Student: What are the sequences?

Tutor: The target is a carrier domain-containing protein from a Marinilabiliales bacterium: MELLINDFISKIENEFDDVAPGSVKPETKFRDHFDWTSVNALVLFSMINVEYNVTLSAEDLHKSVTVEDLFNIIVSKTNNG

The starting binder is an antibody Fv: VH: QVQLKESGPGLVAPSQSLSITCTVSGFSDPNDGINWVRQPPGKGLEWLGMISGDGSTSYNSALKSRLSISKDNSKSQVFLKMNSLHTDDTARYYCARQVYTYIYYWGQGTTLTVSS VL: DIQMTQSPASLSASVGETVTITCRASGNVGDNLAWYQQKQGKSPQLLVYYTFWLKDGVPSRFSGSGSGTQYSLKINSLQPEDFGSYYCQHHYRGILTFGGGTKLEIK

Modelled complex:
Amino acid sequence: MELLINDFISKIENEFDDVAPGSVKPETKFRDHFDWTSVNALVLFSMINVEYNVTLSAEDLHKSVTVEDLFNIIVSKTNNG
Amino acid sequence: QVQLKESGPGLVAPSQSLSITCTVSGFSDPNDGINWVRQPPGKGLEWLGMISGDGSTSYNSALKSRLSISKDNSKSQVFLKMNSLHTDDTARYYCARQVYTYIYYWGQGTTLTVSS
Amino acid sequence: DIQMTQSPASLSASVGETVTITCRASGNVGDNLAWYQQKQGKSPQLLVYYTFWLKDGVPSRFSGSGSGTQYSLKINSLQPEDFGSYYCQHHYRGILTFGGGTKLEIK
Repeated sequence: MELLINDFISKIENEFDDVAPGSVKPETKFRDHFDWTSVNALVLFSMINVEYNVTLSAEDLHKSVTVEDLFNIIVSKTNNG
Repeated sequence: QVQLKESGPGLVAPSQSLSITCTVSGFSDPNDGINWVRQPPGKGLEWLGMISGDGSTSYNSALKSRLSISKDNSKSQVFLKMNSLHTDDTARYYCARQVYTYIYYWGQGTTLTVSS
Repeated sequence: DIQMTQSPASLSASVGETVTITCRASGNVGDNLAWYQQKQGKSPQLLVYYTFWLKDGVPSRFSGSGSGTQYSLKINSLQPEDFGSYYCQHHYRGILTFGGGTKLEIK
């Protein structure tokens, strides 16, 4: 299955009602753009797990700054599987 | 603010070797690459190769036997070496910083002329 | 290595016209495709990344589209400042590849 960053961005925008369409970009810093709470972090990671069958570690999150960073981790973990 | 500046010999004879230095100012991210791109007069862009923050290199397969890219992190410099020059290597040589997947920052380029 | 075939190689158009430049990849590059503009005597500048995202400051008359192996850059209502050369580019397995370029000349 080919992974597309623009599909990932769409899924993020659909997951959060307060996020305007087109406001999320590959270079978006997700901690600055979203209301970054423990609940919203869990929502994001749950979406990633459901949609991509990928579990992010705490280290993955600590090292990630942008939406593109998260996507690259997803690609890496699906390609290694 | 990221800036890149190329420095090279300007004029080199055929069969000689080229060495161009790219001086990078600004933050160096281990995941960002420094790319070398050349452009012959009146022609298109040709990617030569890149070096990532961790020192891994990749090269244009058509040129890789003649190319070497290295860096000196203590001086924030990246080096392009090219052997066995011929007149078709006459071009403007750019160094460019890749941010994530795409090149956001380009140097002004330096012209290399290969002539007898 | 993936090869990028760009067409047309050269294009003349009048101010106010809409032009489309195409790029064909020899293999599937998904949405990982960029467009650069190079004005005469200047370094290239990123216009479009990940197929259709405009870099900040790029006028909305520019738009990118495509998927798989076929991609396009469209310029609506062409302006005098739009002349120059345009290049598509992809990143694949650590390799960057540029298309051959399209020279856009304003009549």

Student: Where do they meet?

Tutor: The target site spans the helical residues I5, N6, D7, I9, E68, D69 and N72, and the loop residues E2, L4 and V24 to E27. Antibody residues carry H: or L: for the heavy or light chain, numbered sequentially along each, while target residues have no prefix. All structures and binding effects here come from prediction, not from experiment. Each round is compared with the baseline, the best design so far.

Student: What does L:Y49L do?

Tutor: It is predicted to destabilize the complex. This framework tyrosine rests against P26 and hydrogen bonds to E27, and with leucine the model cannot place the antibody reliably. Leucine has neither a flat ring for the proline nor a hydroxyl for the glutamate, and either absence could matter.

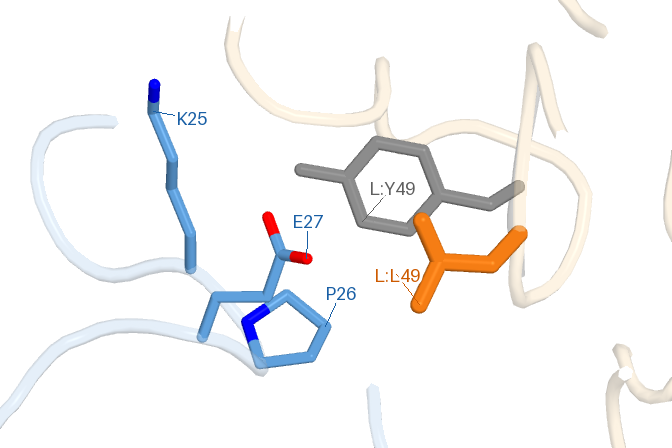
L:Y49L beside target K25, P26 and E27, with the old side chain gray, the new one orange and target residues blue. Throughout, dashed lines are the polar contacts of just the one model drawn; the text goes by what most predictions agree on, which may be fewer bonds.

Student: And H:D29H?

Tutor: Computed binding is essentially unchanged. Neither aspartate nor histidine at this CDR-H1 position makes a lasting contact with the target, so the baseline stays.

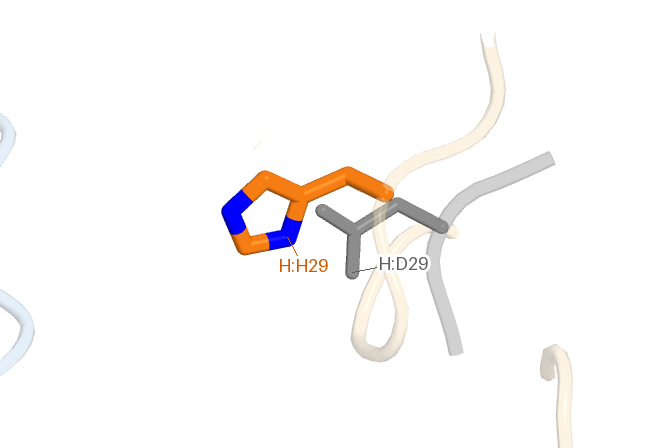
H:D29H, with the old binder overlaid on the new pose and no target residue near enough to draw.

Student: How does L:F52Q fare?

Tutor: It is predicted to be tolerated, without a gain. The CDR-L2 phenylalanine lies against N6, whereas glutamine only grazes it. That suggests the ring contributes little here.

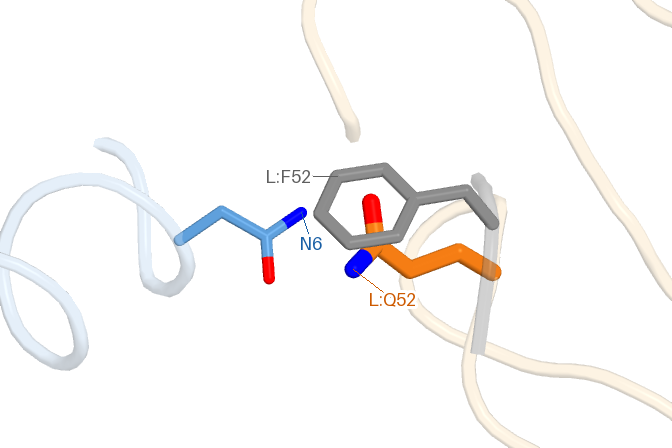
L:F52Q next to target N6.

Student: What about L:G30F?

Tutor: Computed binding goes down sharply. The glycine in CDR-L1 just brushes E2 and L4, and the mutant has no dependable binding mode. There may be no room for a ring, or the loop may need a backbone shape that glycine adopts easily.

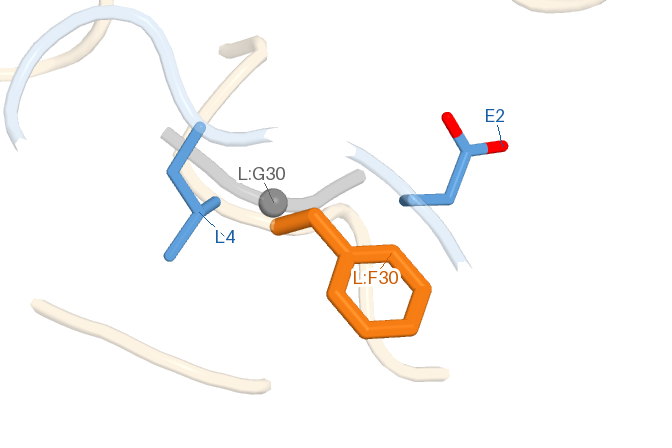
L:G30F with target E2 and L4.

Student: What happens with L:F52L/L:W53S?

Tutor: The pair is computed to be unfavorable. Beside the contact of L:F52 with N6, L:W53 hydrogen bonds to N6 and spreads over I9, V24, K25 and P26. The mutant's placement is uncertain. Serine cannot cover that surface, and position 52 accepted glutamine, so losing tryptophan is the likelier cause, though it isn't tested alone.

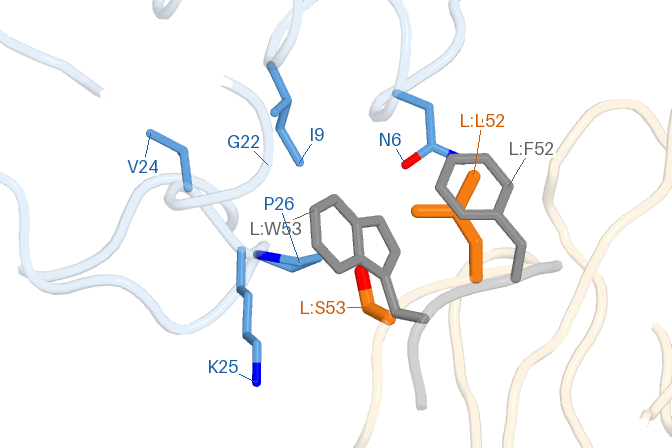
L:F52L/L:W53S with target N6, I9, V24, K25 and P26.

Student: And L:Y50I?

Tutor: That brings a large predicted loss. This CDR-L2 tyrosine nestles against I5, P26 and E68, hydrogen bonds to E68, and bonds to N6 through its backbone. No reliable pose emerges with isoleucine, which is shorter and lacks a hydroxyl, so it probably cannot bridge these parts of the site.

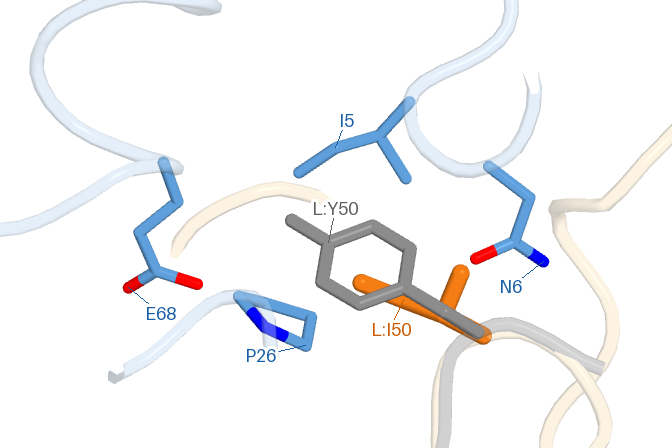
L:Y50I among target I5, N6, P26 and E68.

Student: What does L:D56W do?

Tutor: It is predicted to be highly damaging, and the docking becomes uncertain. The aspartate in CDR-L2 only skims K25, a contact too slight to explain the result. A bulky indole may fit poorly along this charged edge.

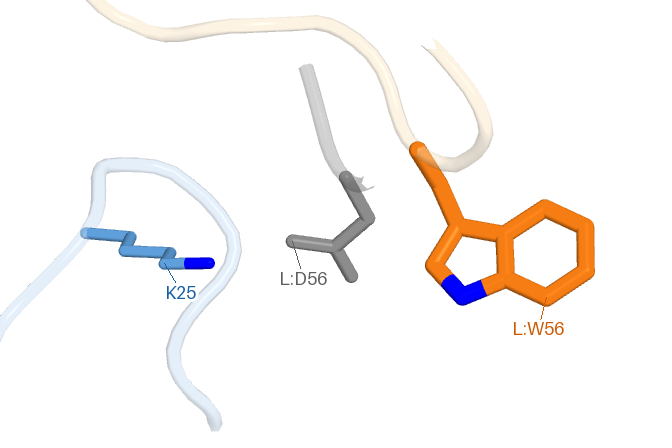
L:D56W near target K25.

Student: How about L:Y50A/L:F52M?

Tutor: Computed binding drops steeply, again without a trustworthy pose. Alanine removes the ring that touched I5, P26 and E68, while methionine replaces the one against N6. The result echoes L:Y50I and points toward the tyrosine, although methionine's share is unknown.

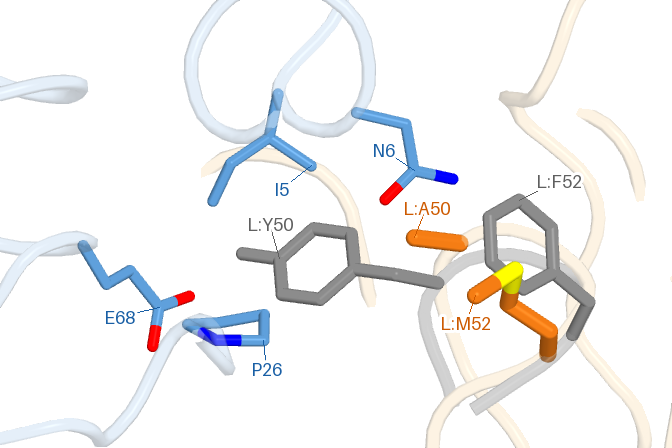
L:Y50A/L:F52M with target I5, N6, P26 and E68.

Student: And L:N28I/L:D56S?

Tutor: The pair is predicted to be neutral. In CDR-L1, isoleucine gives up the asparagine's faint contact with E2, and serine at 56 brushes E27 instead of K25. Aspartate thus seems dispensable there, which suggests the earlier trouble came from tryptophan itself.

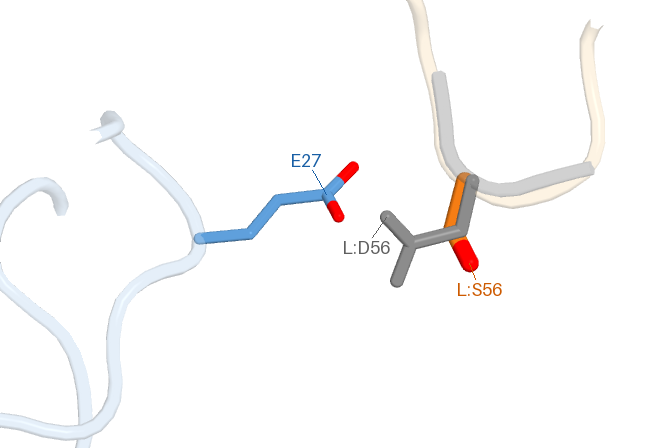
L:D56S near target E27, with the old binder overlaid on the new pose.

Student: What comes of H:Y100F/H:T101I?

Tutor: It is predicted to destabilize the complex severely. In CDR-H3, H:Y100 leans on E68 and H:T101 lightly touches it; the mutant cannot be positioned with confidence. Both mutations remove a hydroxyl beside an acidic patch, which may cost polar interactions, but their effects can't be separated.

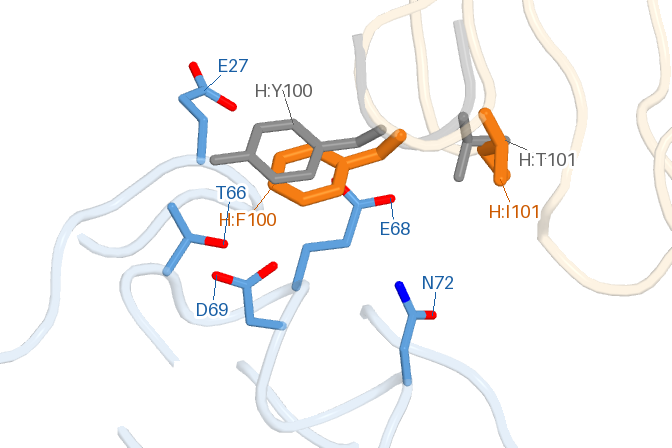
H:Y100F/H:T101I overlaid on the earlier pose, with target E27, T66, E68, D69 and N72.

Student: What about H:G53T/L:F52I?

Tutor: Computed binding goes up, and this becomes the baseline. Position 53 in CDR-H2 has no persistent target contact before or after, and L:I52 sits against N6 just as phenylalanine did. The contacts don't explain the gain, and neither mutation can be credited alone.

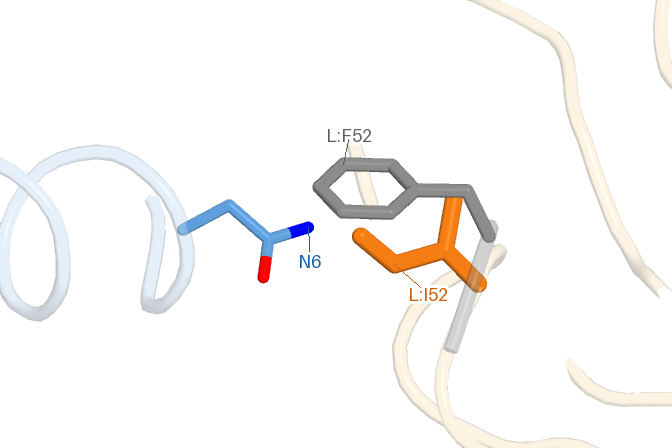
L:F52I beside target N6.

Student: And H:Y104D on that baseline?

Tutor: It is predicted to be strongly advantageous, so it is carried forward too. In the baseline, this CDR-H3 tyrosine hydrogen bonds to E68. The aspartate makes no stable target contact, but H:Y102 now bonds to E68 instead. Since an acid is an unlikely partner for this acidic patch, the benefit is probably indirect, perhaps a better-seated loop.

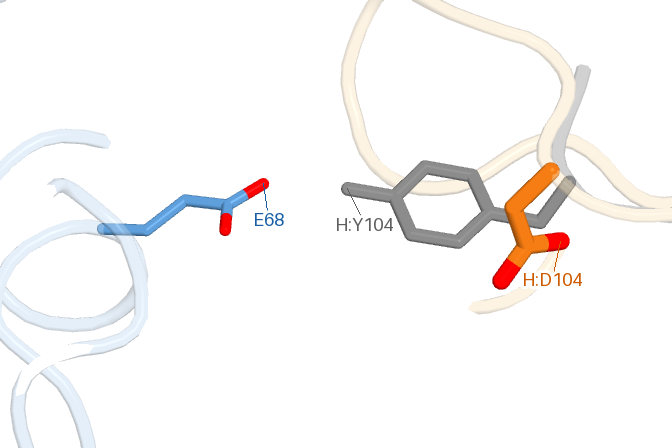
H:Y104D with target E68.

Student: What does H:D29H do in this new setting?

Tutor: Computed binding holds about level. Histidine now grazes D69, which aspartate did not reach, but so light a touch apparently adds little.

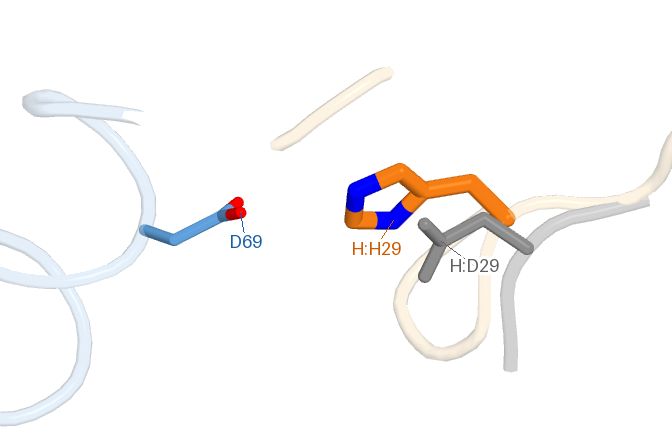
H:D29H near target D69.

Student: And H:D29H/H:V99L?

Tutor: There is no clear predicted gain or loss. H:H29 hydrogen bonds to D69 here, while leucine in CDR-H3 skims E68 as valine did. A new hydrogen bond need not help, possibly because an exposed one merely replaces bonds to water.

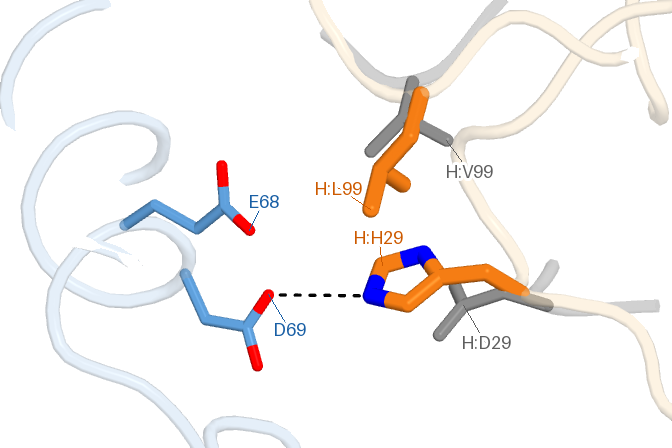
H:D29H/H:V99L with target E68 and D69.

Student: How does H:Y100L fare?

Tutor: It is computed to be very unfavorable. In the current baseline, the tyrosine lies against E68, D69 and N72 and hydrogen bonds to D69. Leucine still meets E68 and N72 but loses D69 entirely. Together with the earlier phenylalanine pair, this suggests the patch favors a ring tipped with a hydroxyl.

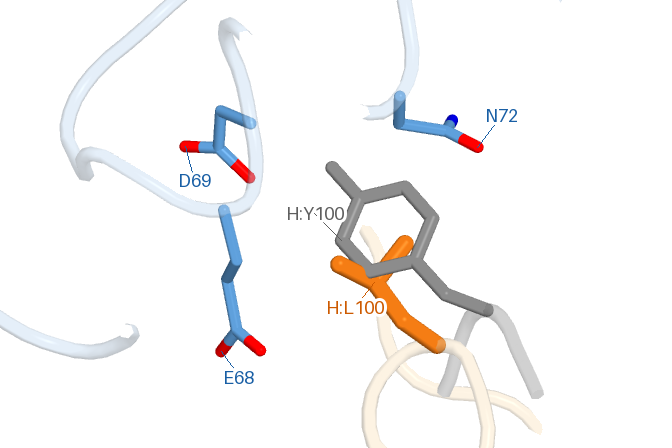
H:Y100L with target E68, D69 and N72.

Student: What about H:D29H/H:G33K?

Tutor: It is predicted to be tolerated but no better. Neither CDR-H1 position engages the target consistently, before or after, and H:Y100 loses its packing against D69. The added positive charge finds no steady partner among the target's acids.

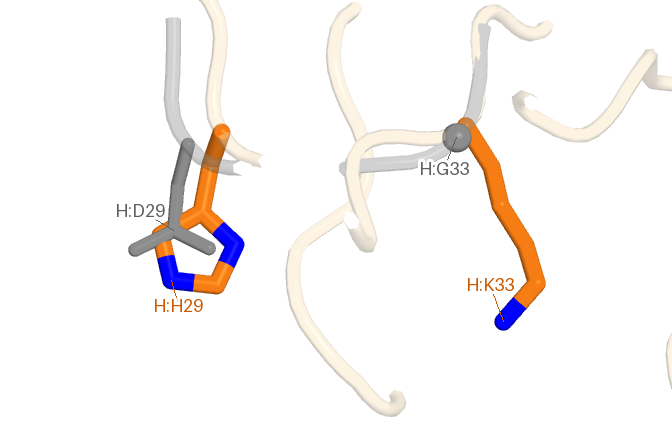
H:D29H/H:G33K, with no target residue close enough to show.

Student: And L:D31L?

Tutor: That gives a heavy predicted loss. This CDR-L1 aspartate sits against L4 and N6, and hydrogen bonds to the backbone of I5 and N6 as well as the N6 side chain. It appears to cap the start of a helix, where backbone NH groups need acceptors. Leucine offers none, and the model finds no convincing pose.

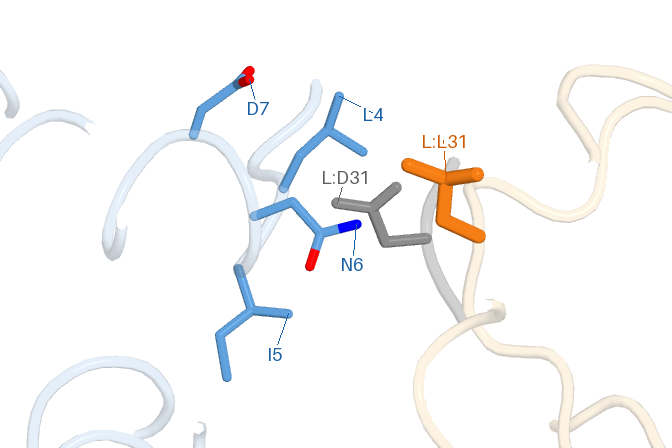
L:D31L with target L4, I5, N6 and D7.

Student: What does L:D56N do?

Tutor: Computed binding scarcely moves, so the baseline stays. The aspartate now lies near the like-charged E27, and asparagine removes that pairing without forming a lasting contact. Any repulsion is presumably weak.

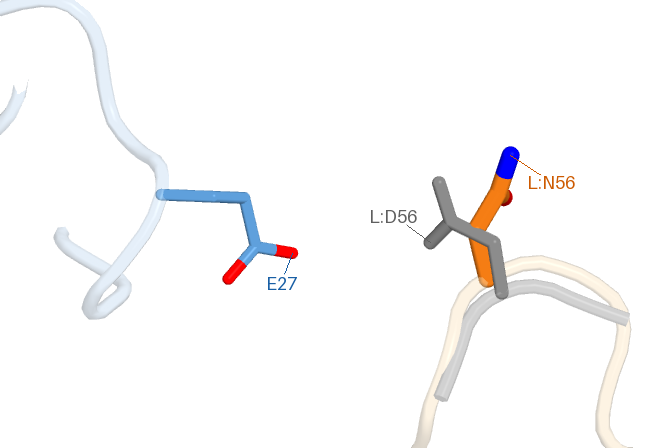
L:D56N near target E27.

Student: Which design comes out best?

Tutor: The one carrying H:G53T/H:Y104D/L:F52I, with a confidently modelled interface and a large predicted gain over the start: VH: QVQLKESGPGLVAPSQSLSITCTVSGFSDPNDGINWVRQPPGKGLEWLGMISTDGSTSYNSALKSRLSISKDNSKSQVFLKMNSLHTDDTARYYCARQVYTYIDYWGQGTTLTVSS VL: DIQMTQSPASLSASVGETVTITCRASGNVGDNLAWYQQKQGKSPQLLVYYTIWLKDGVPSRFSGSGSGTQYSLKINSLQPEDFGSYYCQHHYRGILTFGGGTKLEIK

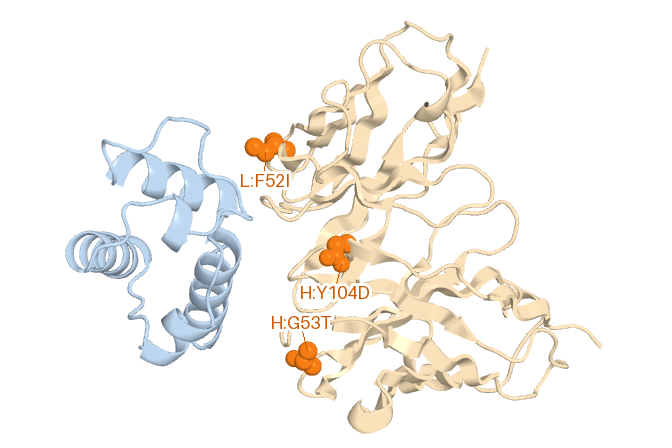
The final complex, with the target pale blue, the binder pale orange and the side chains that differ from the start as orange spheres.

Student: So what does this target want from a binder?

Tutor: The predictions favor a hydrogen bond acceptor, aspartate, at L:31 facing I5 and N6, and aromatic side chains with polar groups around P26: tyrosine at L:49 reaching E27, tyrosine at L:50 reaching E68, and probably tryptophan at L:53 covering I9 and bonding to N6. On the acidic helix, they favor tyrosine at H:100 for D69, with H:Y102 bonding to E68 once H:104 is aspartate.

L:52 needs no ring, L:56 accepts small polar residues, and histidine at H:29 makes little difference. The predictions argue against large rings at L:30 and L:56, and against replacing the polar anchors with purely hydrocarbon side chains, even where some packing survives.